A Minibinder for a Brachyspira Methyltransferase Domain

Target, a methyltransferase domain-containing protein from Brachyspira: MFDVFTSFETIEHVNDEDTQMKEVKRVLKKGGLYILSTPNNWGLTEFHVKDYDYFSIKELVSKYFKIQKIYNQNSETANTKRQIIETTESNYKEAECFIIVAIKE

Starting binder, 74 residues: MLEDLSIEELERRLREAIRKAVEKITAETIRKVYELGRLLGYKAAGLPPDSPFPPGFQVFVDLEKGKLKFRVFQ

The predicted pose of the binder on its target:
């Protein structure tokens, strides 16, 4: 059992996302934190088997966890520096990727 | 330079950043977790830090035991 599970750039490569969500929930402690990132509507590719947007990633995560915050993640001046701002109804389309912070109740 | 840090030092910094994010969820605490996680993932995958193709990266943390485990997907 873990206090935190982070998963960056992973869920879009998973064919059975519901099984992955159930596994994350099983290994997290009650009150544990799940932090994940996924591209915003980049389209399907050889490696991206799922294509999430603001609404579909929220829907998936909300089936299993209570979402605390969502952030837009964009590149700034270098690959190692990222702009991160809270996602809103007025800015969600501008995200390169989303970062979702959710909790196991 | 953060990109010059060893895997061990990146793990230590990531564990600390995750501890702070658990204490308080803010854009700054999440930014540190994300940036350190990306750097660790790139270094563990053997990718240059300027590669346009990030690896998939998962981290499991037990804060009580001070343990961090990670997996990289390419």
């Amino acid at each position: 059992m873990f206090d935190v599970f982070t998963s960056f750039e992973t869920i879009e490569h998973v064919n059975d996302e519901d099984t992955q969500m159930k596994e994350v929930k099983r290994v997290l402690k009650k009150g544990g934190l799940y932090i994940l990132s996924t591209p915003n509507n980049w389209g399907l590719t050889e490696f991206h088997v799922k294509d999430y947007d603001y609404f579909s990633i929220k829907e998936l995560v909300s089936k299993y966890f209570k979402i605390q915050k969502i952030y837009n993640q964009n590149s700034e001046t270098a690959n190692t520096k990222r702009q991160i701002i809270e996602t809103t109804e007025s800015n969600y389309k501008e995200a390169e990727c989303f970062i979702i912070v959710a909790i196991k109740e | 330079m953060l990109e010059d840090l060893s895997i061990e030092e990146l793990e230590r910094r990531l564990r600390e950043a995750i501890r702070k994010a658990v204490e308080k969820i803010t854009a700054e605490t999440i930014r540190k977790v994300y940036e350190l996680g990306r750097l660790l993932g790139y270094k563990a995958a053997g990718l240059p830090p300027d590669s346009p193709f990030p690896p998939g990266f998962q981290v499991f943390v037990d804060l009580e035991k001070g343990k961090l485990k990670f997996r990289v997907f390419q």

The site had two parts. The binder's first strand paired with the target strand from D3 to F8 through backbone hydrogen bonds. Its second helix lay against target F8, Y71, I84, I99 and V101, and reached polar Q73 and R82. All structures here were predicted, and all outcomes computed from them rather than measured. Each variant was made from the best binder so far, called the template, and compared with it.

1. Calculations indicated that Y to V at position 34 was neutral toward complex formation. From the second helix, the tyrosine had touched target F8, S37, Q73, R82 and I99 and hydrogen-bonded to E9 and Q73. Valine reached only R82 and I99. The contacts did not explain why so much could be spared, and the template was retained.

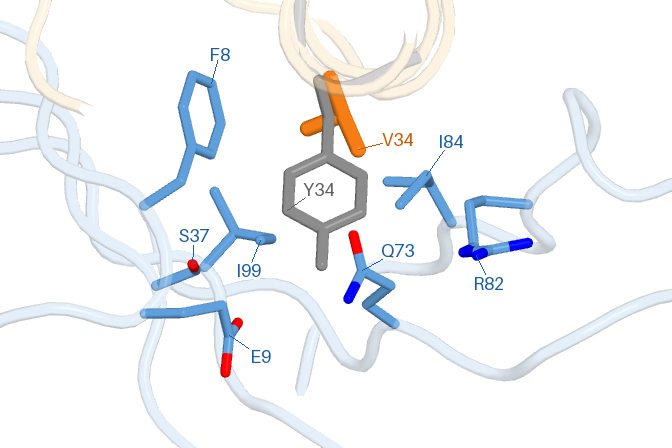
Y to V at position 34, with the old side chain gray, the new one orange, and target residues including F8, Q73 and I99 blue. The close-ups each come from a single predicted structure, whose polar contacts are dashed; the text goes by what most predictions agree on, which may be fewer bonds.

2. With L to K at position 39 and P to A at position 49, predicted affinity stayed about where it was. Neither residue at 39 made steady contact with the target. Binder loop position 49 lost its backbone hydrogen bond to target N79, which suggested that this bond contributed little.

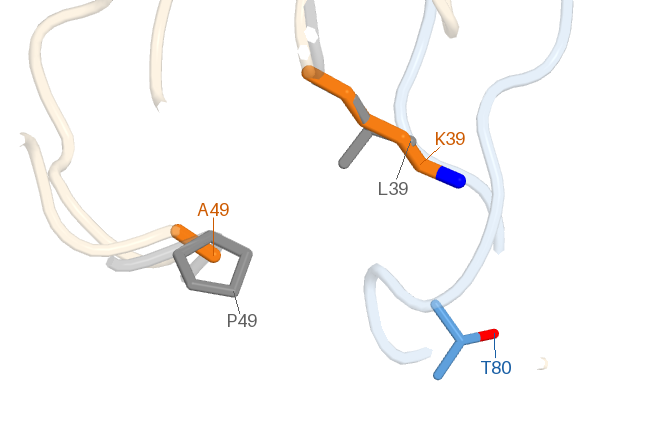
L to K at position 39 and P to A at position 49, shown with target T80.

3. The variant with A to W at position 21 was predicted to associate far less readily than the template. This first-helix alanine had only grazed target L33, whereas tryptophan met V4, L33, I35 and V101. Binder I25, however, lost target Q68, K69 and Y71. The large ring may have won its hydrophobic contacts by displacing the neighboring loop.

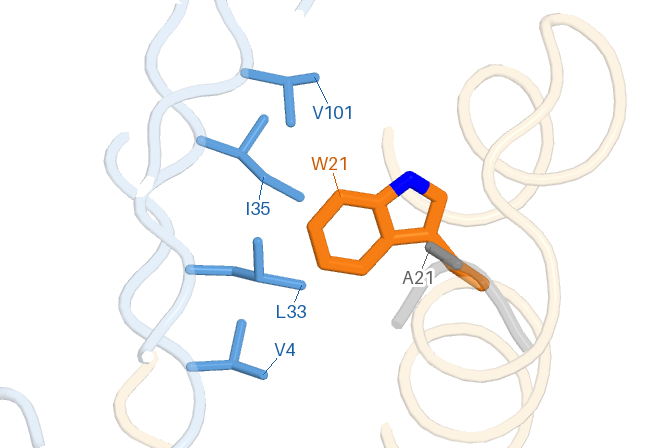
A to W at position 21, with target V4, L33, I35 and V101.

4. Q to H at position 58 was computed to be about equivalent to the template. Like glutamine, histidine lay against target F5, S7 and T10 from the binder's first strand. It added a hydrogen bond to S7, without evident benefit.

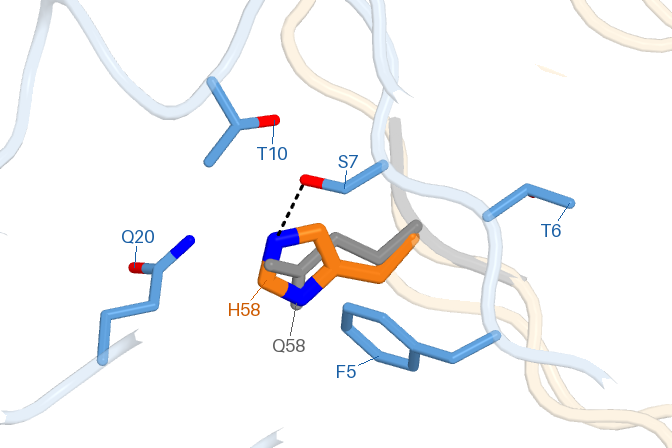
Q to H at position 58, with target F5, S7 and T10.

5. Q to D at position 58 was expected to come out ahead of the template if tested. Aspartate stayed against target F5 and S7 and hydrogen-bonded to both S7 and T10, while binder F73 gained contact with T10. A short carboxylate probably suited these neighboring hydroxyl groups, both of which can donate hydrogen bonds. This variant became the template.

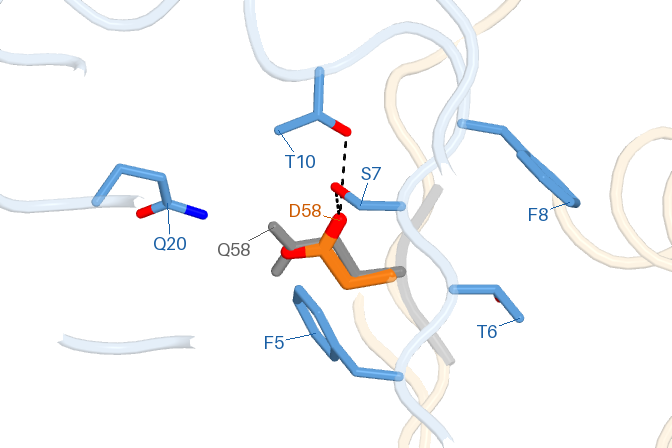
Q to D at position 58, with target F5, S7 and T10.

6. In the calculations, A to E at position 27 neither favored nor disfavored the complex. Glutamate kept alanine's contact with target Y71, reached I85 and hydrogen-bonded to the backbone of E86. The cost of ordering and desolvating a flexible, charged side chain may have offset these gains.

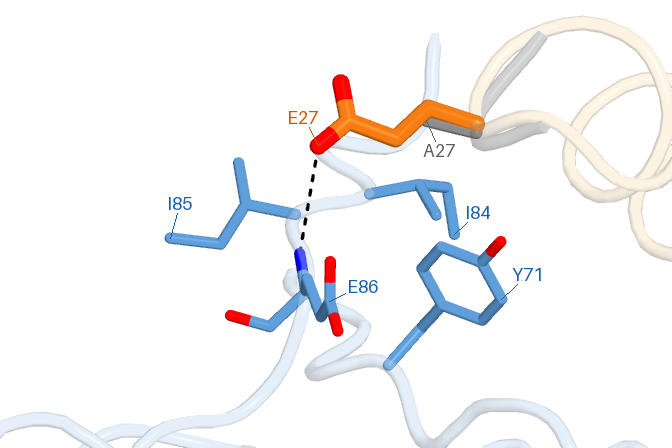
A to E at position 27, with target Y71, I85 and E86.

7. With V to W at position 59, predicted affinity fell sharply. Backbone pairing with target T6 survived, but binder F57 lost its backbone hydrogen bond to target T10, and binder P54 left target E9. Although other contacts formed, the bulky indole probably disturbed the seating of the strand.

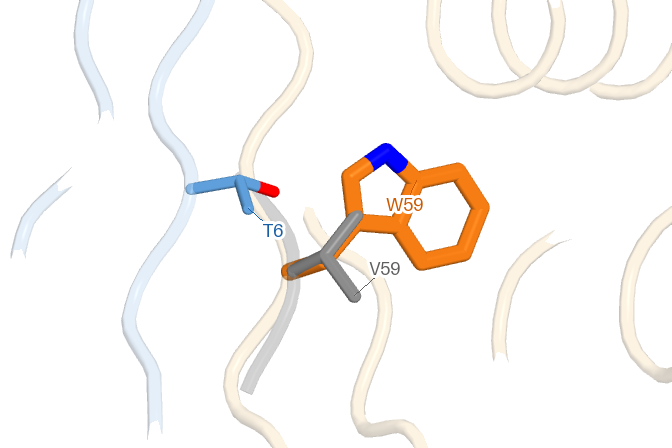
V to W at position 59, with target T6.

8. The variant combining R to L at position 31 with D to Q at position 58 was predicted to associate less readily. Leucine touched target R82 and I84 but lacked arginine's hydrogen bond to the R82 backbone. Glutamine bonded to target S7 and Q20 instead of S7 and T10, and binder F73 lost T10. Either mutation could have been responsible.

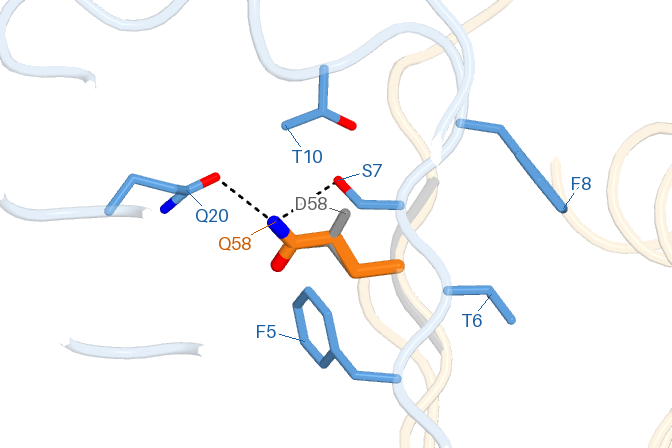
D to Q at position 58, with target S7, T10 and Q20.

9. V to H at position 59 was computed to be worse than the template. The backbone still paired with target T6, and binder D58 gained packing against target T10, so the contacts did not explain the decline. As with tryptophan, a ring may have fitted poorly where compact valine had been.

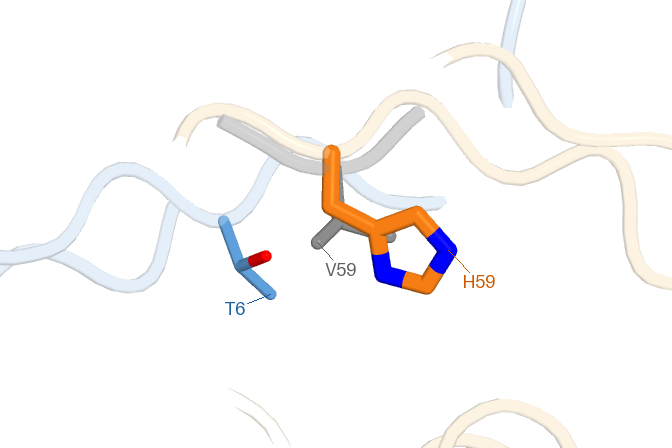
V to H at position 59, with target T6.

10. Y to Q at position 34 was expected to fall behind the template in a test. Glutamine preserved the hydrogen bond to target Q73 and contacts with F8 and I99, gaining I84 but losing S37 and R82. Since valine had been tolerated with less contact, loss of the ring alone could not account for this.

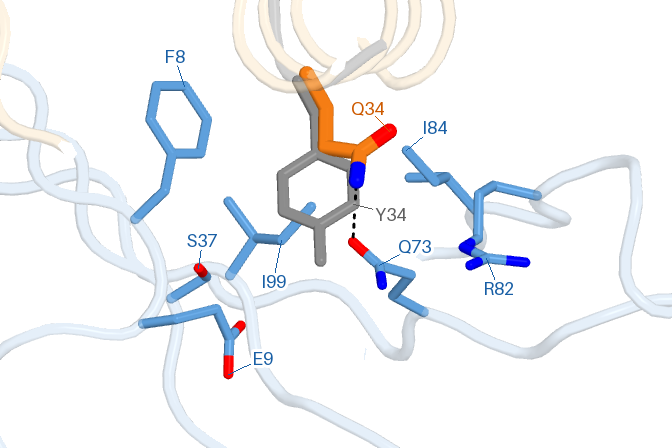
Y to Q at position 34, with target F8, Q73, I84 and I99.

11. Calculations indicated that D to S at position 58 with V to L at position 59 strongly disfavored complex formation. Serine kept the hydrogen bond to target S7 but not that to T10, and leucine maintained backbone pairing with T6. The missing bond may have mattered, as may leucine's greater size and weaker preference for strands, but the effects were not separated.

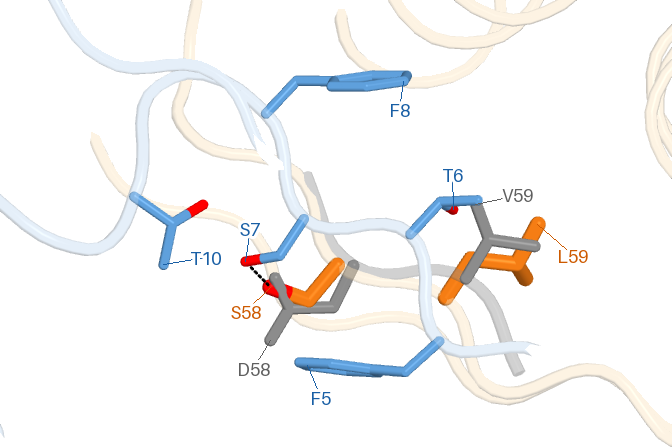
D to S at position 58 and V to L at position 59, with target T6, S7 and T10.

12. With E to D at position 35 and R to W at position 38, modelled affinity dropped steeply. Aspartate turned a packing contact with target R82 into a salt bridge, and tryptophan, lying against E9 and R82, removed a nearby like charge. Yet binder V33 lost target F8, and binder P54 lost target E9. Disturbed packing may have outweighed the better charge pairing.

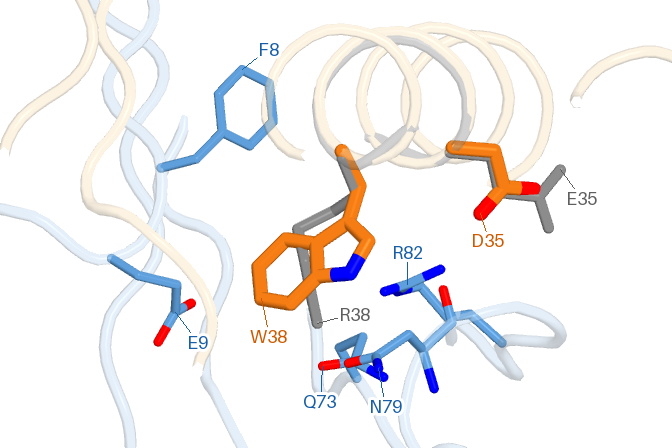
E to D at position 35 and R to W at position 38, with target F8, E9 and R82.

13. The variant with Y to N at position 34 was predicted to associate about as readily as the template. Of tyrosine's contacts, asparagine retained only target I99 and the hydrogen bond to Q73. Target F8 lost binder V33 but gained binder F57, a possible compensation. Why asparagine was tolerated when glutamine was not remained unclear.

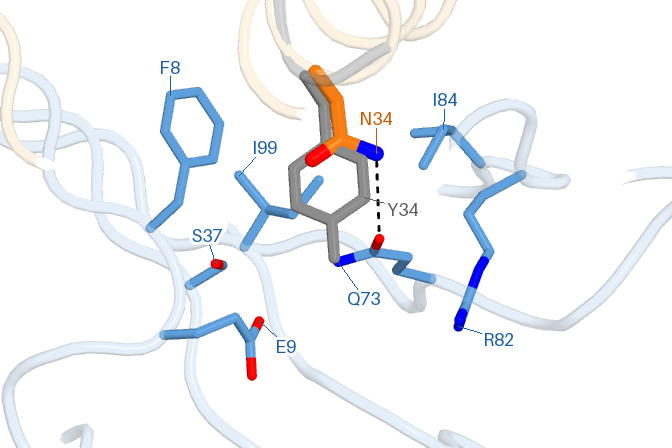
Y to N at position 34, with target F8, Q73 and I99.

14. P to D at position 54 gave a computed result comparable to the template's. Proline's packing against target E9 gave way to a close approach of negative charges, while binder R38 gained target F8. Solvent around this binder loop may have softened the repulsion.

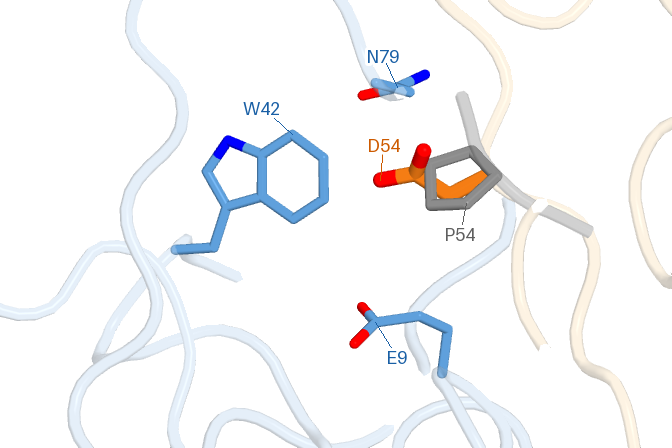
P to D at position 54, with target E9, W42 and N79.

15. R to N at position 31 with V to L at position 33 was expected to trail the template. Position 31 still touched target I84 and position 33 still touched F8, but the hydrogen bond to the R82 backbone disappeared. Binder Y34 also lost its bond to target Q73, and binder I25 left target Q68. The helix may have shifted under either mutation.

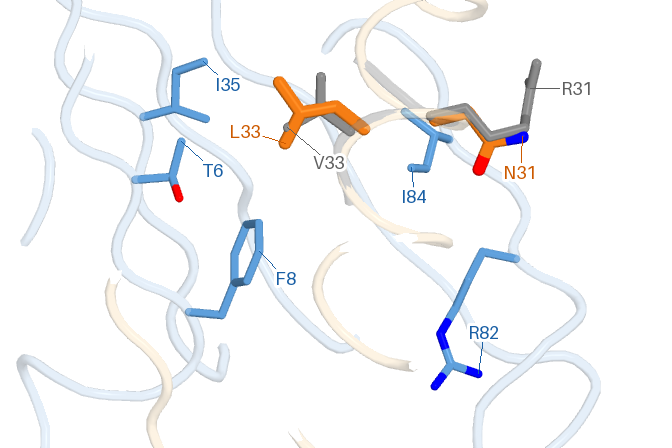
R to N at position 31 and V to L at position 33, with target F8, R82 and I84.

16. By calculation, T to W at position 26 with Y to K at position 34 greatly disfavored the complex. Threonine had only brushed target Y71, whereas tyrosine had been extensively engaged. The variant could not be placed reliably on the target, so its contacts were unknown. Added bulk in the loop or a positive charge near target R82 were plausible causes.

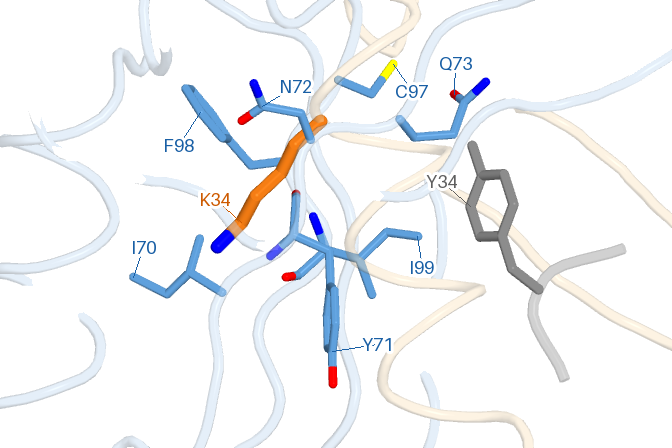
Y to K at position 34, with the variant laid onto the template's pose beside target Y71, Q73 and I99.

17. With G to N at position 56, predicted affinity fell. Glycine had made only glancing contact with target F8, E9 and T10. Asparagine hydrogen-bonded to target H13, but binder F57 lost its bond to T10, and binder D58 and Y34 lost packing against target S7 and S37, respectively. Glycine's small size or backbone freedom probably helped seat the strand.

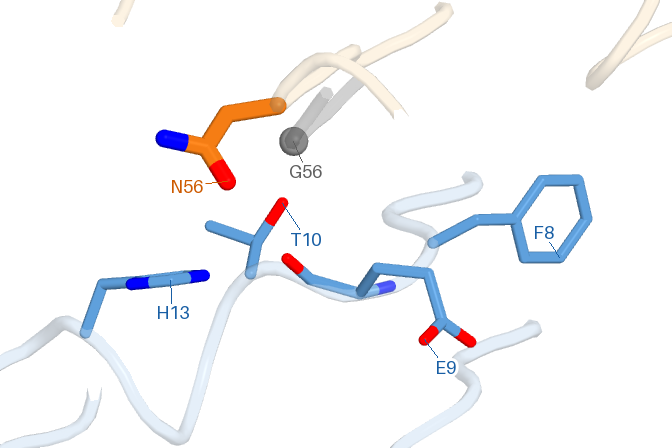
G to N at position 56, with target F8, E9, T10 and H13.

18. The variant with D to I at position 58 and V to G at position 59 was modelled as associating about as readily as the template. Isoleucine touched target F5 and T10 without aspartate's hydrogen bonds, while glycine kept the pairing with T6 and added a backbone bond to it. Binder Y42 and P49 also bonded to target N79. Gains and losses may have cancelled.

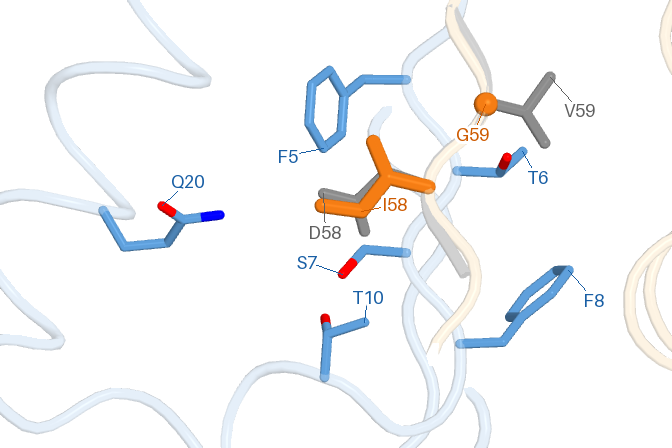
D to I at position 58 and V to G at position 59, with target F5, T6 and T10.

19. F to I at both positions 57 and 73 was expected to outperform the template. Binder I57 kept backbone pairing with target F8 and now packed against it too, though the backbone bond to T10 was lost, as was binder P54's contact with target E9. Binder I73 touched target T10 as phenylalanine had. Branched isoleucine may have suited both strands, but neither mutation was tried alone. Both were kept.

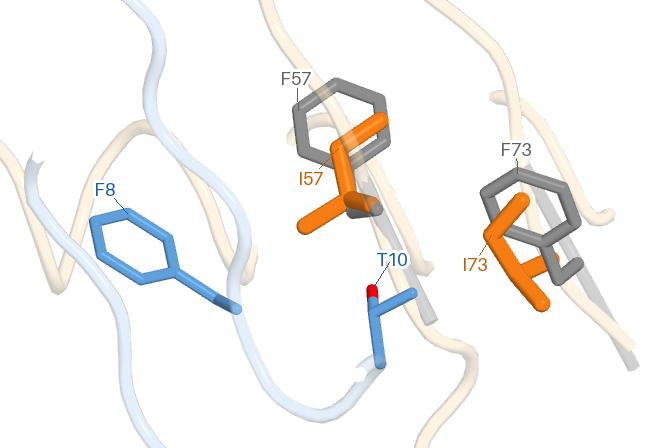
F to I at positions 57 and 73, with target F8 and T10.

The best design carried I57, D58 and I73: MLEDLSIEELERRLREAIRKAVEKITAETIRKVYELGRLLGYKAAGLPPDSPFPPGIDVFVDLEKGKLKFRVIQ

Its interface was confidently modelled, and it was predicted to be a far better binder than the starting design.

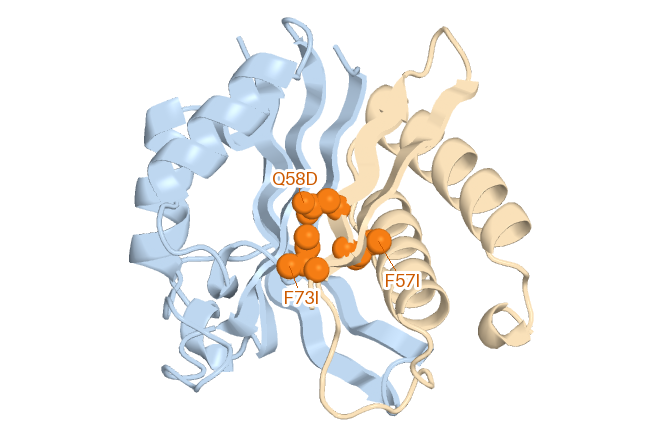
The final complex, with the target pale blue, the binder pale orange, and the mutated side chains I57, D58 and I73 as orange spheres.

The predictions favored a binder whose positions 57, 59 and 61 paired with the target's D3 to F8 backbone. Along this strand they preferred glycine at 56, aspartate at 58 facing the hydroxyls of target S7 and T10, and nothing larger than valine at 59, together with isoleucines at 57 and neighboring-strand position 73. On the other part of the site, nonpolar binder I25, I30 and V33 covered target Y71, I99, V101 and F8. Arginine at 31 appeared worth keeping, although it was only replaced alongside other mutations, and position 34 accepted tyrosine, valine or asparagine but fared worse with glutamine. The predictions disfavored tryptophan at 21 or 59, and the double mutations that placed it at 26 or 38, even where the added bulk made new contacts.